The site on 6-carboxy-5,6,7,8-tetrahydropterin synthase posed a mixed chemical problem: a binder had to accommodate an aromatic ring, several histidines, exposed backbone groups and charges of both signs on one surface. A 92-residue helical minibinder served as the starting point. All structures and binding effects described here were computed, and experiments might show otherwise.

Target sequence: MIFITRREHFSCSHKLENPDLNLNENKEIFGKCNNFHGHNYYLEVTLTGEVNPKSGYVMDLKKLKEIIHSEILNKIDHQYLNELEMFKGIIPTTENMAMVFWKILKEKIKGDGNPVKLFSIKLYETEKNYVEFRGE

Starting binder: GHYKLLELLNEDFEVSERQVGKFIASFMGELTDEEDIEAFQELQEEYGSDPGASLTEQFKNILKGTYEYFKDKGNEELLDALQRILEEVLRQ

Predicted complex (target, then binder):
Amino acid sequence: MIFITRREHFSCSHKLENPDLNLNENKEIFGKCNNFHGHNYYLEVTLTGEVNPKSGYVMDLKKLKEIIHSEILNKIDHQYLNELEMFKGIIPTTENMAMVFWKILKEKIKGDGNPVKLFSIKLYETEKNYVEFRGE
Amino acid sequence: GHYKLLELLNEDFEVSERQVGKFIASFMGELTDEEDIEAFQELQEEYGSDPGASLTEQFKNILKGTYEYFKDKGNEELLDALQRILEEVLRQ
């Protein structure tokens, strides 16, 4: 199996809160994260598929970059996540961010006549700590 | 140098959650040094968690702490970024 990965970086801020809970419950669950805070994230998008014999690619990584930028980074970088449409009704935890990015990208990943699919989303909250989502 | 920044820090303004969030996201993105990142995150935790302070008071405290930290380090580039980002955010 061939795996290809594109790594990107972005910065955003969020406030972790459940609007169905009161102030004390939110402080108890989220602690300091129940207030504004920012992260410098790394996003790794991994695809798998068959090599296209005409090009030698699974997918051109420049095209993968363009998809990630147009669908995610151009909308999220330097933004306050809680106001964004993609997180409407969703607490923007690192776990939920990874699942939202999966849903968005899964619909956009297509080969050029060869089988290609989204394999995983890795979302690093720091250089060392990450969440990985493989669908399902 | 940063006379305009000091003026902005003392202005009588109000901010929304969107403006605070955008400032934090934008200034976070200017930071590459691990020590500076941690210092700015500590300021967010310290001032942002005061339940008695208004949103604007919390924001102004974060701004003042950020200014003092980078002034003490003599980092003119990040003080320029602080001013630019603050000006941009306050105009939205």

Binder helix 2 lay across target Cys12, Ser13 and the stretch from Phe36 to Asn40, with helices 3 and 4 supplying further contacts. Each variant was made from the best design so far, termed the parent sequence.

The first variant combined p.Glu17Phe and p.Ile24Ser. Binder Glu17 had formed a salt bridge with target Lys15 and touched Phe36, while Ile24 had rested against target Ser13, Phe36 and His37. Scoring suggested far poorer predicted binding. Phe17 only grazed the target, and Ser24 hydrogen-bonded to the target Gly38 backbone. That bond probably could not repay the lost nonpolar packing, although either replacement could have contributed.

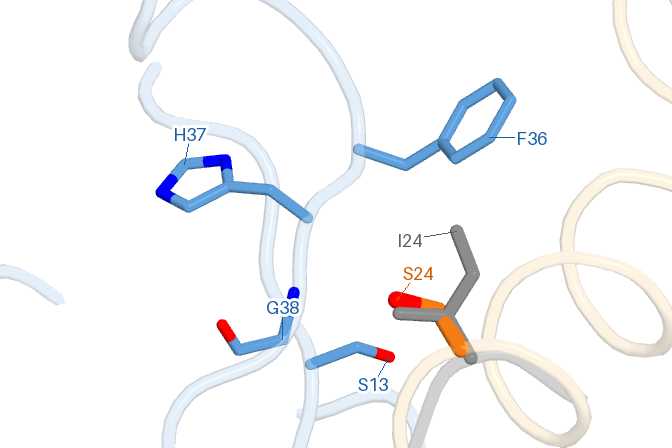
Replacement p.Ile24Ser beside target Ser13, Phe36, His37 and Gly38, with the old side chain gray, the new one orange and target residues blue. Only one of the repeated predictions is pictured each time, with dashes for its possible hydrogen bonds; the text follows the consensus of the predictions, so the two can differ.

Replacements p.Glu17Tyr and p.Val20Trp altered residues that both touched target Phe36. This variant was predicted to associate much less readily than the parent sequence. Both new rings met Phe36, but binder Leu55 lost its contact there, and the bridge to target Lys15 disappeared. The added bulk may have crowded the packing around Phe36.

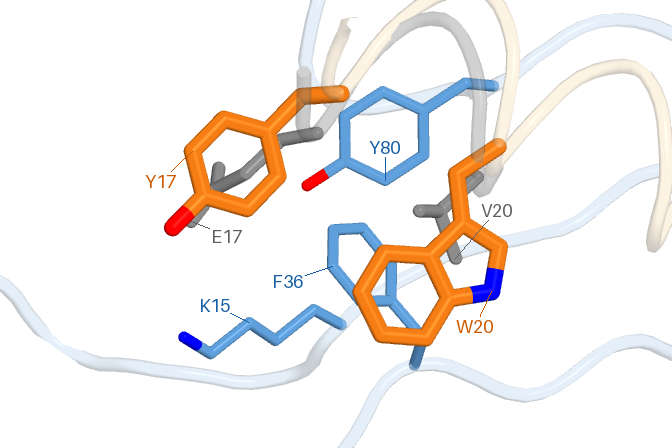
Replacements p.Glu17Tyr and p.Val20Trp near target Lys15, Phe36 and Tyr80.

Next, p.Gly21Ser changed a glycine whose backbone bonded to target Ser13, and p.Gln58Tyr changed a residue without steady target contact. The pair was expected to render the binder far less potent. No reliable bound arrangement emerged, possibly because a side chain at position 21 hindered the close approach of helix 2.

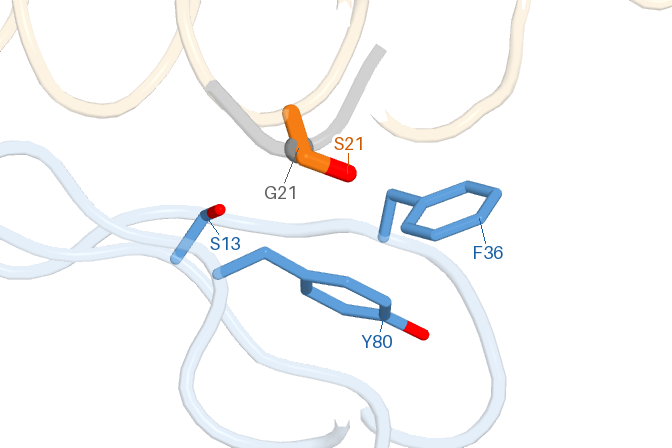
Replacement p.Gly21Ser near target Ser13, Phe36 and Tyr80.

Replacements p.Ile24Arg and p.Gln44Asp put charges in place of the isoleucine covering target Phe36 and His37 and a glutamine bonded to the target Gly38 backbone. Computed binding was much poorer. The binder could not be placed with confidence, and the cost of burying arginine in a hydrophobic position offered one explanation.

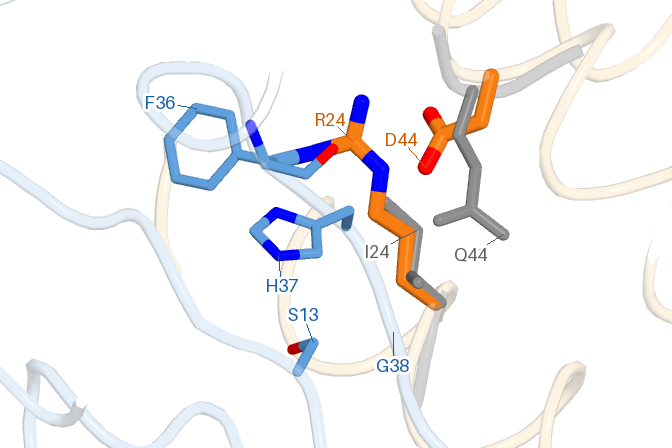
Replacements p.Ile24Arg and p.Gln44Asp near target Phe36, His37 and Gly38.

The pair p.Glu17Tyr and p.Gln41Asn changed the salt-bridge partner of target Lys15 and another glutamine bonded to the target Gly38 backbone. The variant was predicted to associate about as readily as the parent sequence, which was retained. Tyr17 lay against target Phe36, and the shorter Asn41 amide still reached Gly38. The salt bridge thus seemed dispensable here, which cast suspicion on Trp20 in the earlier tyrosine variant.

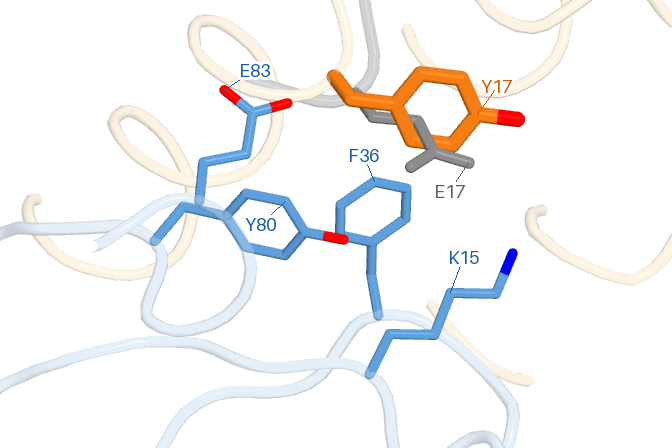
Replacement p.Glu17Tyr near target Lys15, Phe36, Tyr80 and Glu83.

Another variant carried p.Ala25Tyr and p.Met28Gln. Binder Ala25 had nestled against target Cys12, His78 and Gln79, and Met28 had lain along target Gly38, His39 and Asn40. Modelling indicated a far less potent binder, without a dependable pose. Tyrosine probably exceeded the space around the alanine methyl group, while glutamine may have packed less well than methionine.

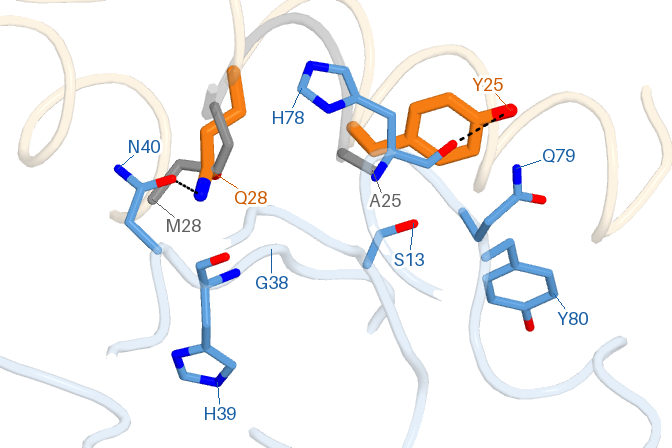
Replacements p.Ala25Tyr and p.Met28Gln near target His39, Asn40, His78 and Gln79.

Replacement p.Ala25Leu enlarged the same alanine beside target Cys12, while p.Ile37Met changed a residue that only brushed target Asn40. Scoring pointed to much weaker predicted binding. The bound geometry was uncertain, consistent with a space too tight for leucine despite its nonpolar character.

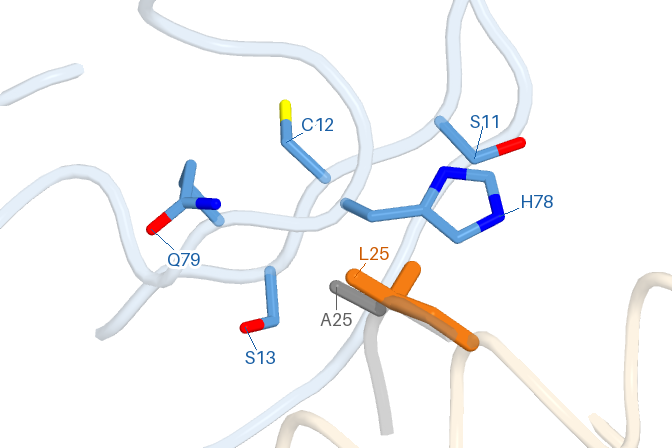
Replacement p.Ala25Leu near target Cys12, His78 and Gln79.

Replacements p.Glu17Leu and p.Met28Phe exchanged the partner of target Lys15 and the methionine spanning target Gly38 to Asn40. The variant was expected to associate far less readily. Leu17 contacted target Phe36 and Tyr80, but Phe28 missed target His39, and binder Gln41 and Gln44 lost their bonds to Gly38. A rigid ring may have followed this strand less closely than flexible methionine.

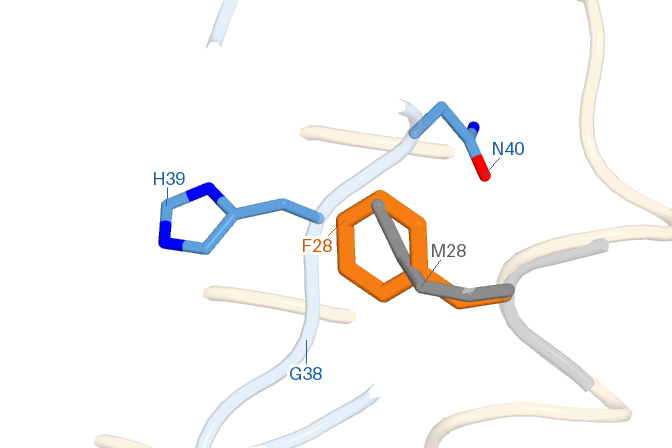
Replacement p.Met28Phe beside target Gly38, His39 and Asn40.

Replacement p.Arg18Asp reversed a charge paired with target Glu83, and p.Ala25Arg lengthened the side chain facing target Cys12, His78 and Gln79. Together they were predicted to render the binder much less potent. No trustworthy pose was obtained, but repulsion from Glu83 and crowding at binder position 25 were both plausible.

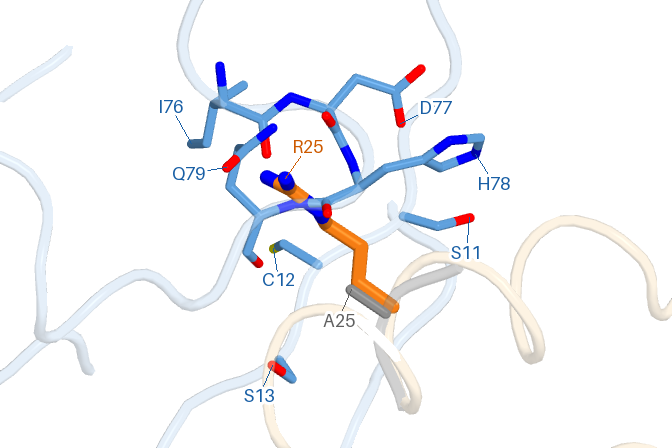
Replacement p.Ala25Arg, overlaid on the parent pose, near target Cys12, His78 and Gln79.

The pair p.Ile24Lys and p.Gly48Asn changed the isoleucine against target Phe36 and His37 and a glycine at the fringe of target Asn35. Calculations suggested far poorer binding. The contacts could not be assigned reliably, although the result again fitted a penalty for burying charge at binder position 24.

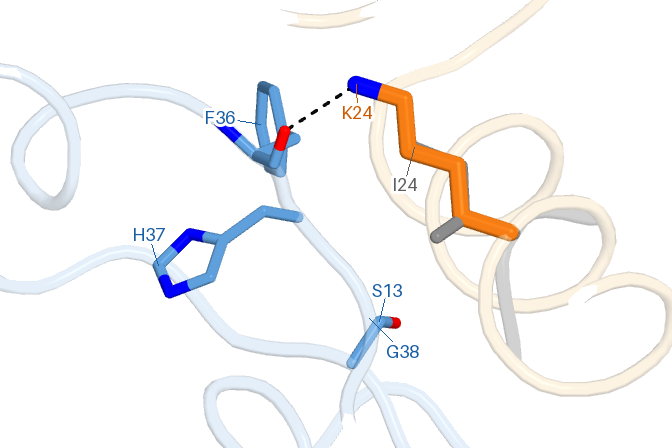
Replacement p.Ile24Lys near target Ser13, Phe36 and His37.

Replacements p.Val20Thr and p.Ile24Gln introduced polar groups where aliphatic side chains had met target Phe36. The modelled variant associated much less readily than the parent sequence. Thr20 kept its contact, but Gln24 only skimmed the surface, and the salt bridge to target Lys15 and hydrogen bonds to Gly38 were lost. Even an uncharged polar residue appeared to substitute poorly for isoleucine.

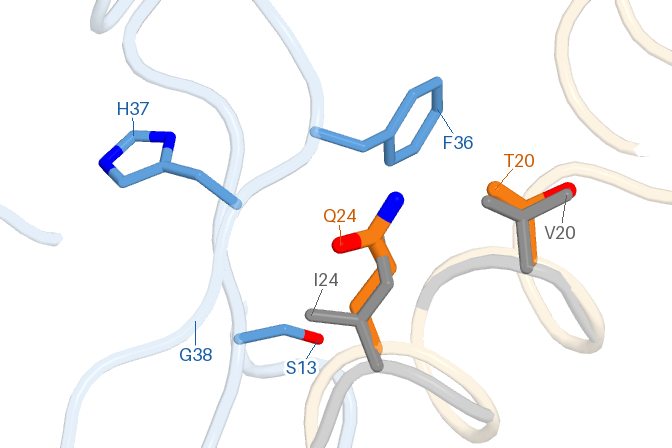
Replacements p.Val20Thr and p.Ile24Gln near target Ser13, Phe36 and His37.

Replacements p.Gly21Leu and p.Met28Asn altered residues whose backbones bonded to target Ser13 and Asn40, respectively. Predicted binding potency fell sharply. Both backbone bonds survived, Leu21 touched target Ser13, Phe36 and Tyr80, and Asn28 bonded to target Ser11 and the His39 backbone. These gains did not explain the result, which may have reflected lost methionine packing or a helix displaced by leucine.

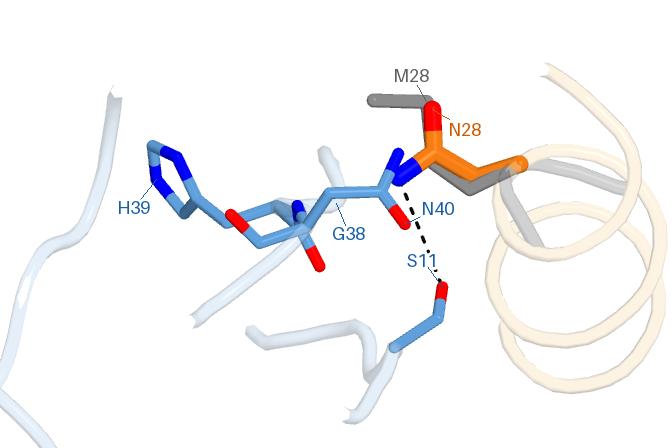
Replacement p.Met28Asn beside target Ser11, Gly38, His39 and Asn40.

The variant with p.Ile24Leu and p.Ala25Ser changed the neighbours facing target Ser13, Phe36 and His37 and target Cys12, His78 and Gln79, respectively. Scoring suggested much poorer predicted binding. Leu24 no longer reached Ser13, Ser25 bonded to the His78 and Gln79 backbones, and binder Gln41 released target Gly38. Isoleucine's branching may have mattered, or the new bonds may not have repaid stripping water from serine.

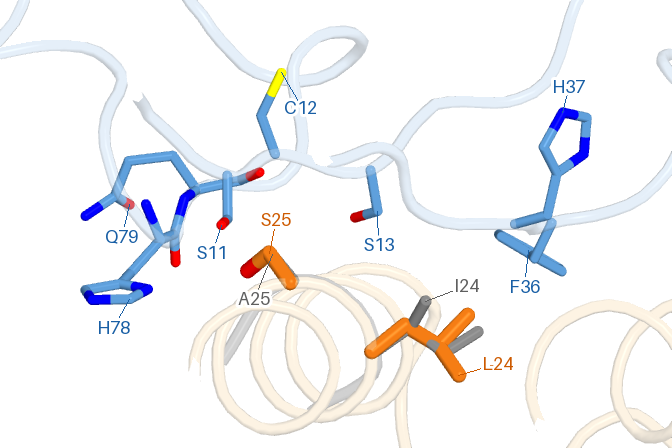
Replacements p.Ile24Leu and p.Ala25Ser near target Ser13, Phe36, His78 and Gln79.

On helix 3, p.Gln41Asn and p.Glu45Asp shortened the amide bonded to target Gly38 and the acid paired with target Lys32. This variant was predicted to associate more readily and became the parent sequence. Asn41 settled against target His37, Asp45 touched Lys32 without a salt bridge, and the binder Leu31 backbone bonded to target Asn40, while binder Gln44 lost its Gly38 bond. Shorter side chains perhaps seated the helix better, but neither replacement was tested alone.

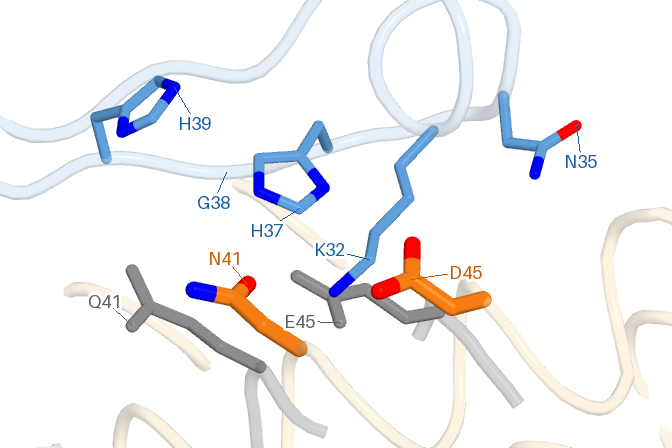
Replacements p.Gln41Asn and p.Glu45Asp near target Lys32, His37 and Gly38.

Replacement p.Lys22Asn changed a residue loosely adjoining target His78 to Tyr80, and p.Ala25Val added branching beside target Cys12, His78 and Gln79. They were expected to leave the binder far less potent than the new parent sequence. Asn22 bonded to the target Tyr80 backbone and Val25 reached target Ser11, but binder Ile24 lost target Ser13, and Met28 lost its bond to target Asn40. Valine may have levered helix 2 away.

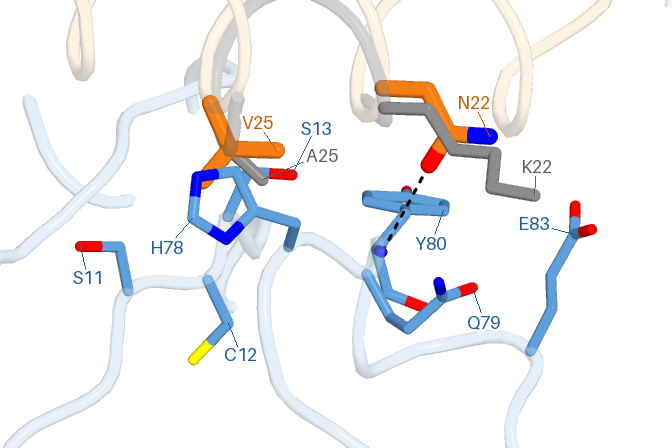
Replacements p.Lys22Asn and p.Ala25Val near target Ser11, Cys12, His78 and Tyr80.

The pair p.Ile37Gln and p.Asn75Asp changed a residue grazing target Asn40 and a loop residue with no persistent target contact. Computed binding was essentially unchanged, and the parent sequence was kept. Neither new residue gained contacts, suggesting that these peripheral positions tolerated polar side chains.

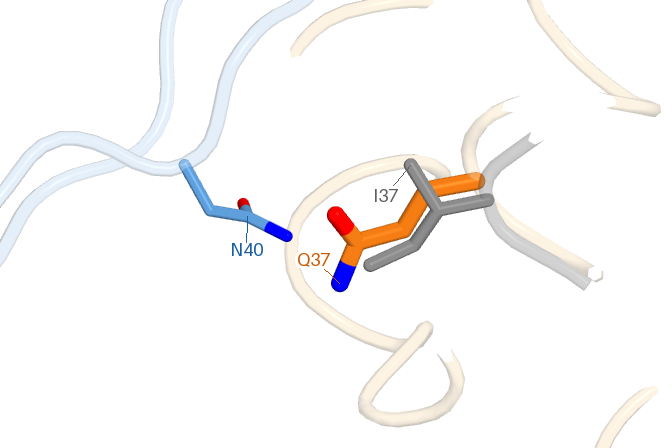
Replacement p.Ile37Gln beside target Asn40.

Replacement p.Arg18Lys kept the positive charge facing target Glu83, while p.Ala25Met extended the side chain against target Cys12, His78 and Gln79. The variant was predicted to associate far less readily, and its placement was unresolved. Because lysine could in principle preserve the salt bridge, crowding by methionine seemed the likelier cause.

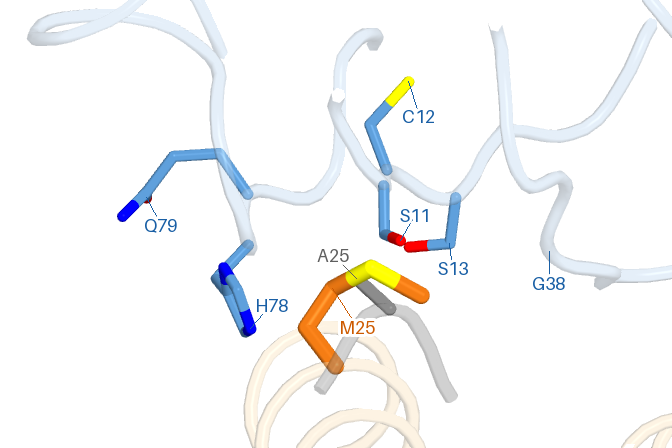
Replacement p.Ala25Met near target Cys12, His78 and Gln79.

Replacement p.Ile37Gln, at the edge of target Asn40, was then paired with p.Gln44Ala, which trimmed a glutamine now only brushing target Asn35 to Gly38. The pair was predicted to render the binder more potent, and both were kept. Gln37 and Ala44 made only glancing contact, while binder Asp45 gained a hydrogen bond to target Asn35. Less favorably, binder Glu17 approached the like charge of target Glu83, and binder Arg18 lost its packing there. Given the earlier neutral result with Gln37, removing the loosely engaged Gln44 plausibly helped, although that replacement was not isolated.

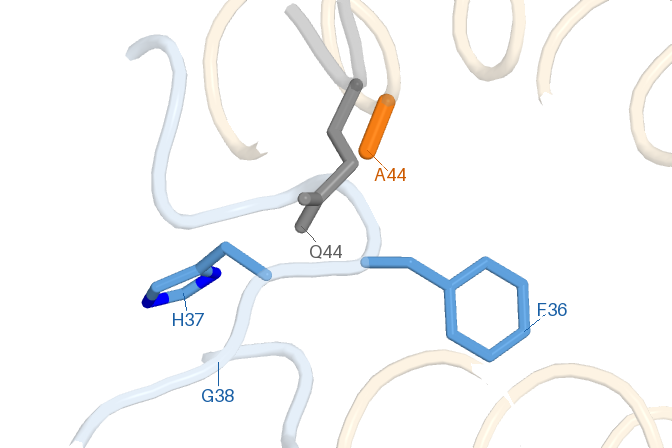
Replacement p.Gln44Ala near target Phe36, His37 and Gly38.

The best design overall carried p.Ile37Gln, p.Gln41Asn, p.Gln44Ala and p.Glu45Asp. It was predicted to bind better than the starting design, with a confidently modelled interface.

Final binder: GHYKLLELLNEDFEVSERQVGKFIASFMGELTDEEDQEAFNELADEYGSDPGASLTEQFKNILKGTYEYFKDKGNEELLDALQRILEEVLRQ

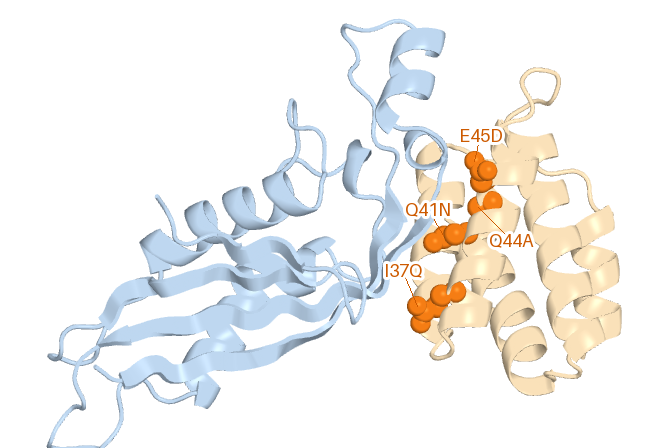
The final complex, with the target pale blue, the binder pale orange and side chains that differ from the start as orange spheres.

The predictions favored a binder that kept helix 2 close to the target. Gly21 offered its backbone to target Ser13, Ala25 fitted against target Cys12, His78 and Gln79, and flexible Met28 followed target Gly38 to Asn40. Aliphatic Val20, Ile24 and Leu55 surrounded target Phe36. Binder Glu17 and Arg18 paired with target Lys15 and Glu83, respectively, although tyrosine was tolerated at position 17 in one variant. Every variant altering position 20, 21, 24, 25 or 28 had far poorer predicted binding, even when it gained hydrogen bonds. Although the replacements came in pairs, this argued against enlarging Gly21 or Ala25, adding polarity at 24 or 28, or placing aromatic rings at 20 or 28. Room for improvement lay on helix 3, where the predictions favored short polar residues at 41 and 45, facing target His37, Gly38, Lys32 and Asn35, together with alanine at 44 and glutamine at 37.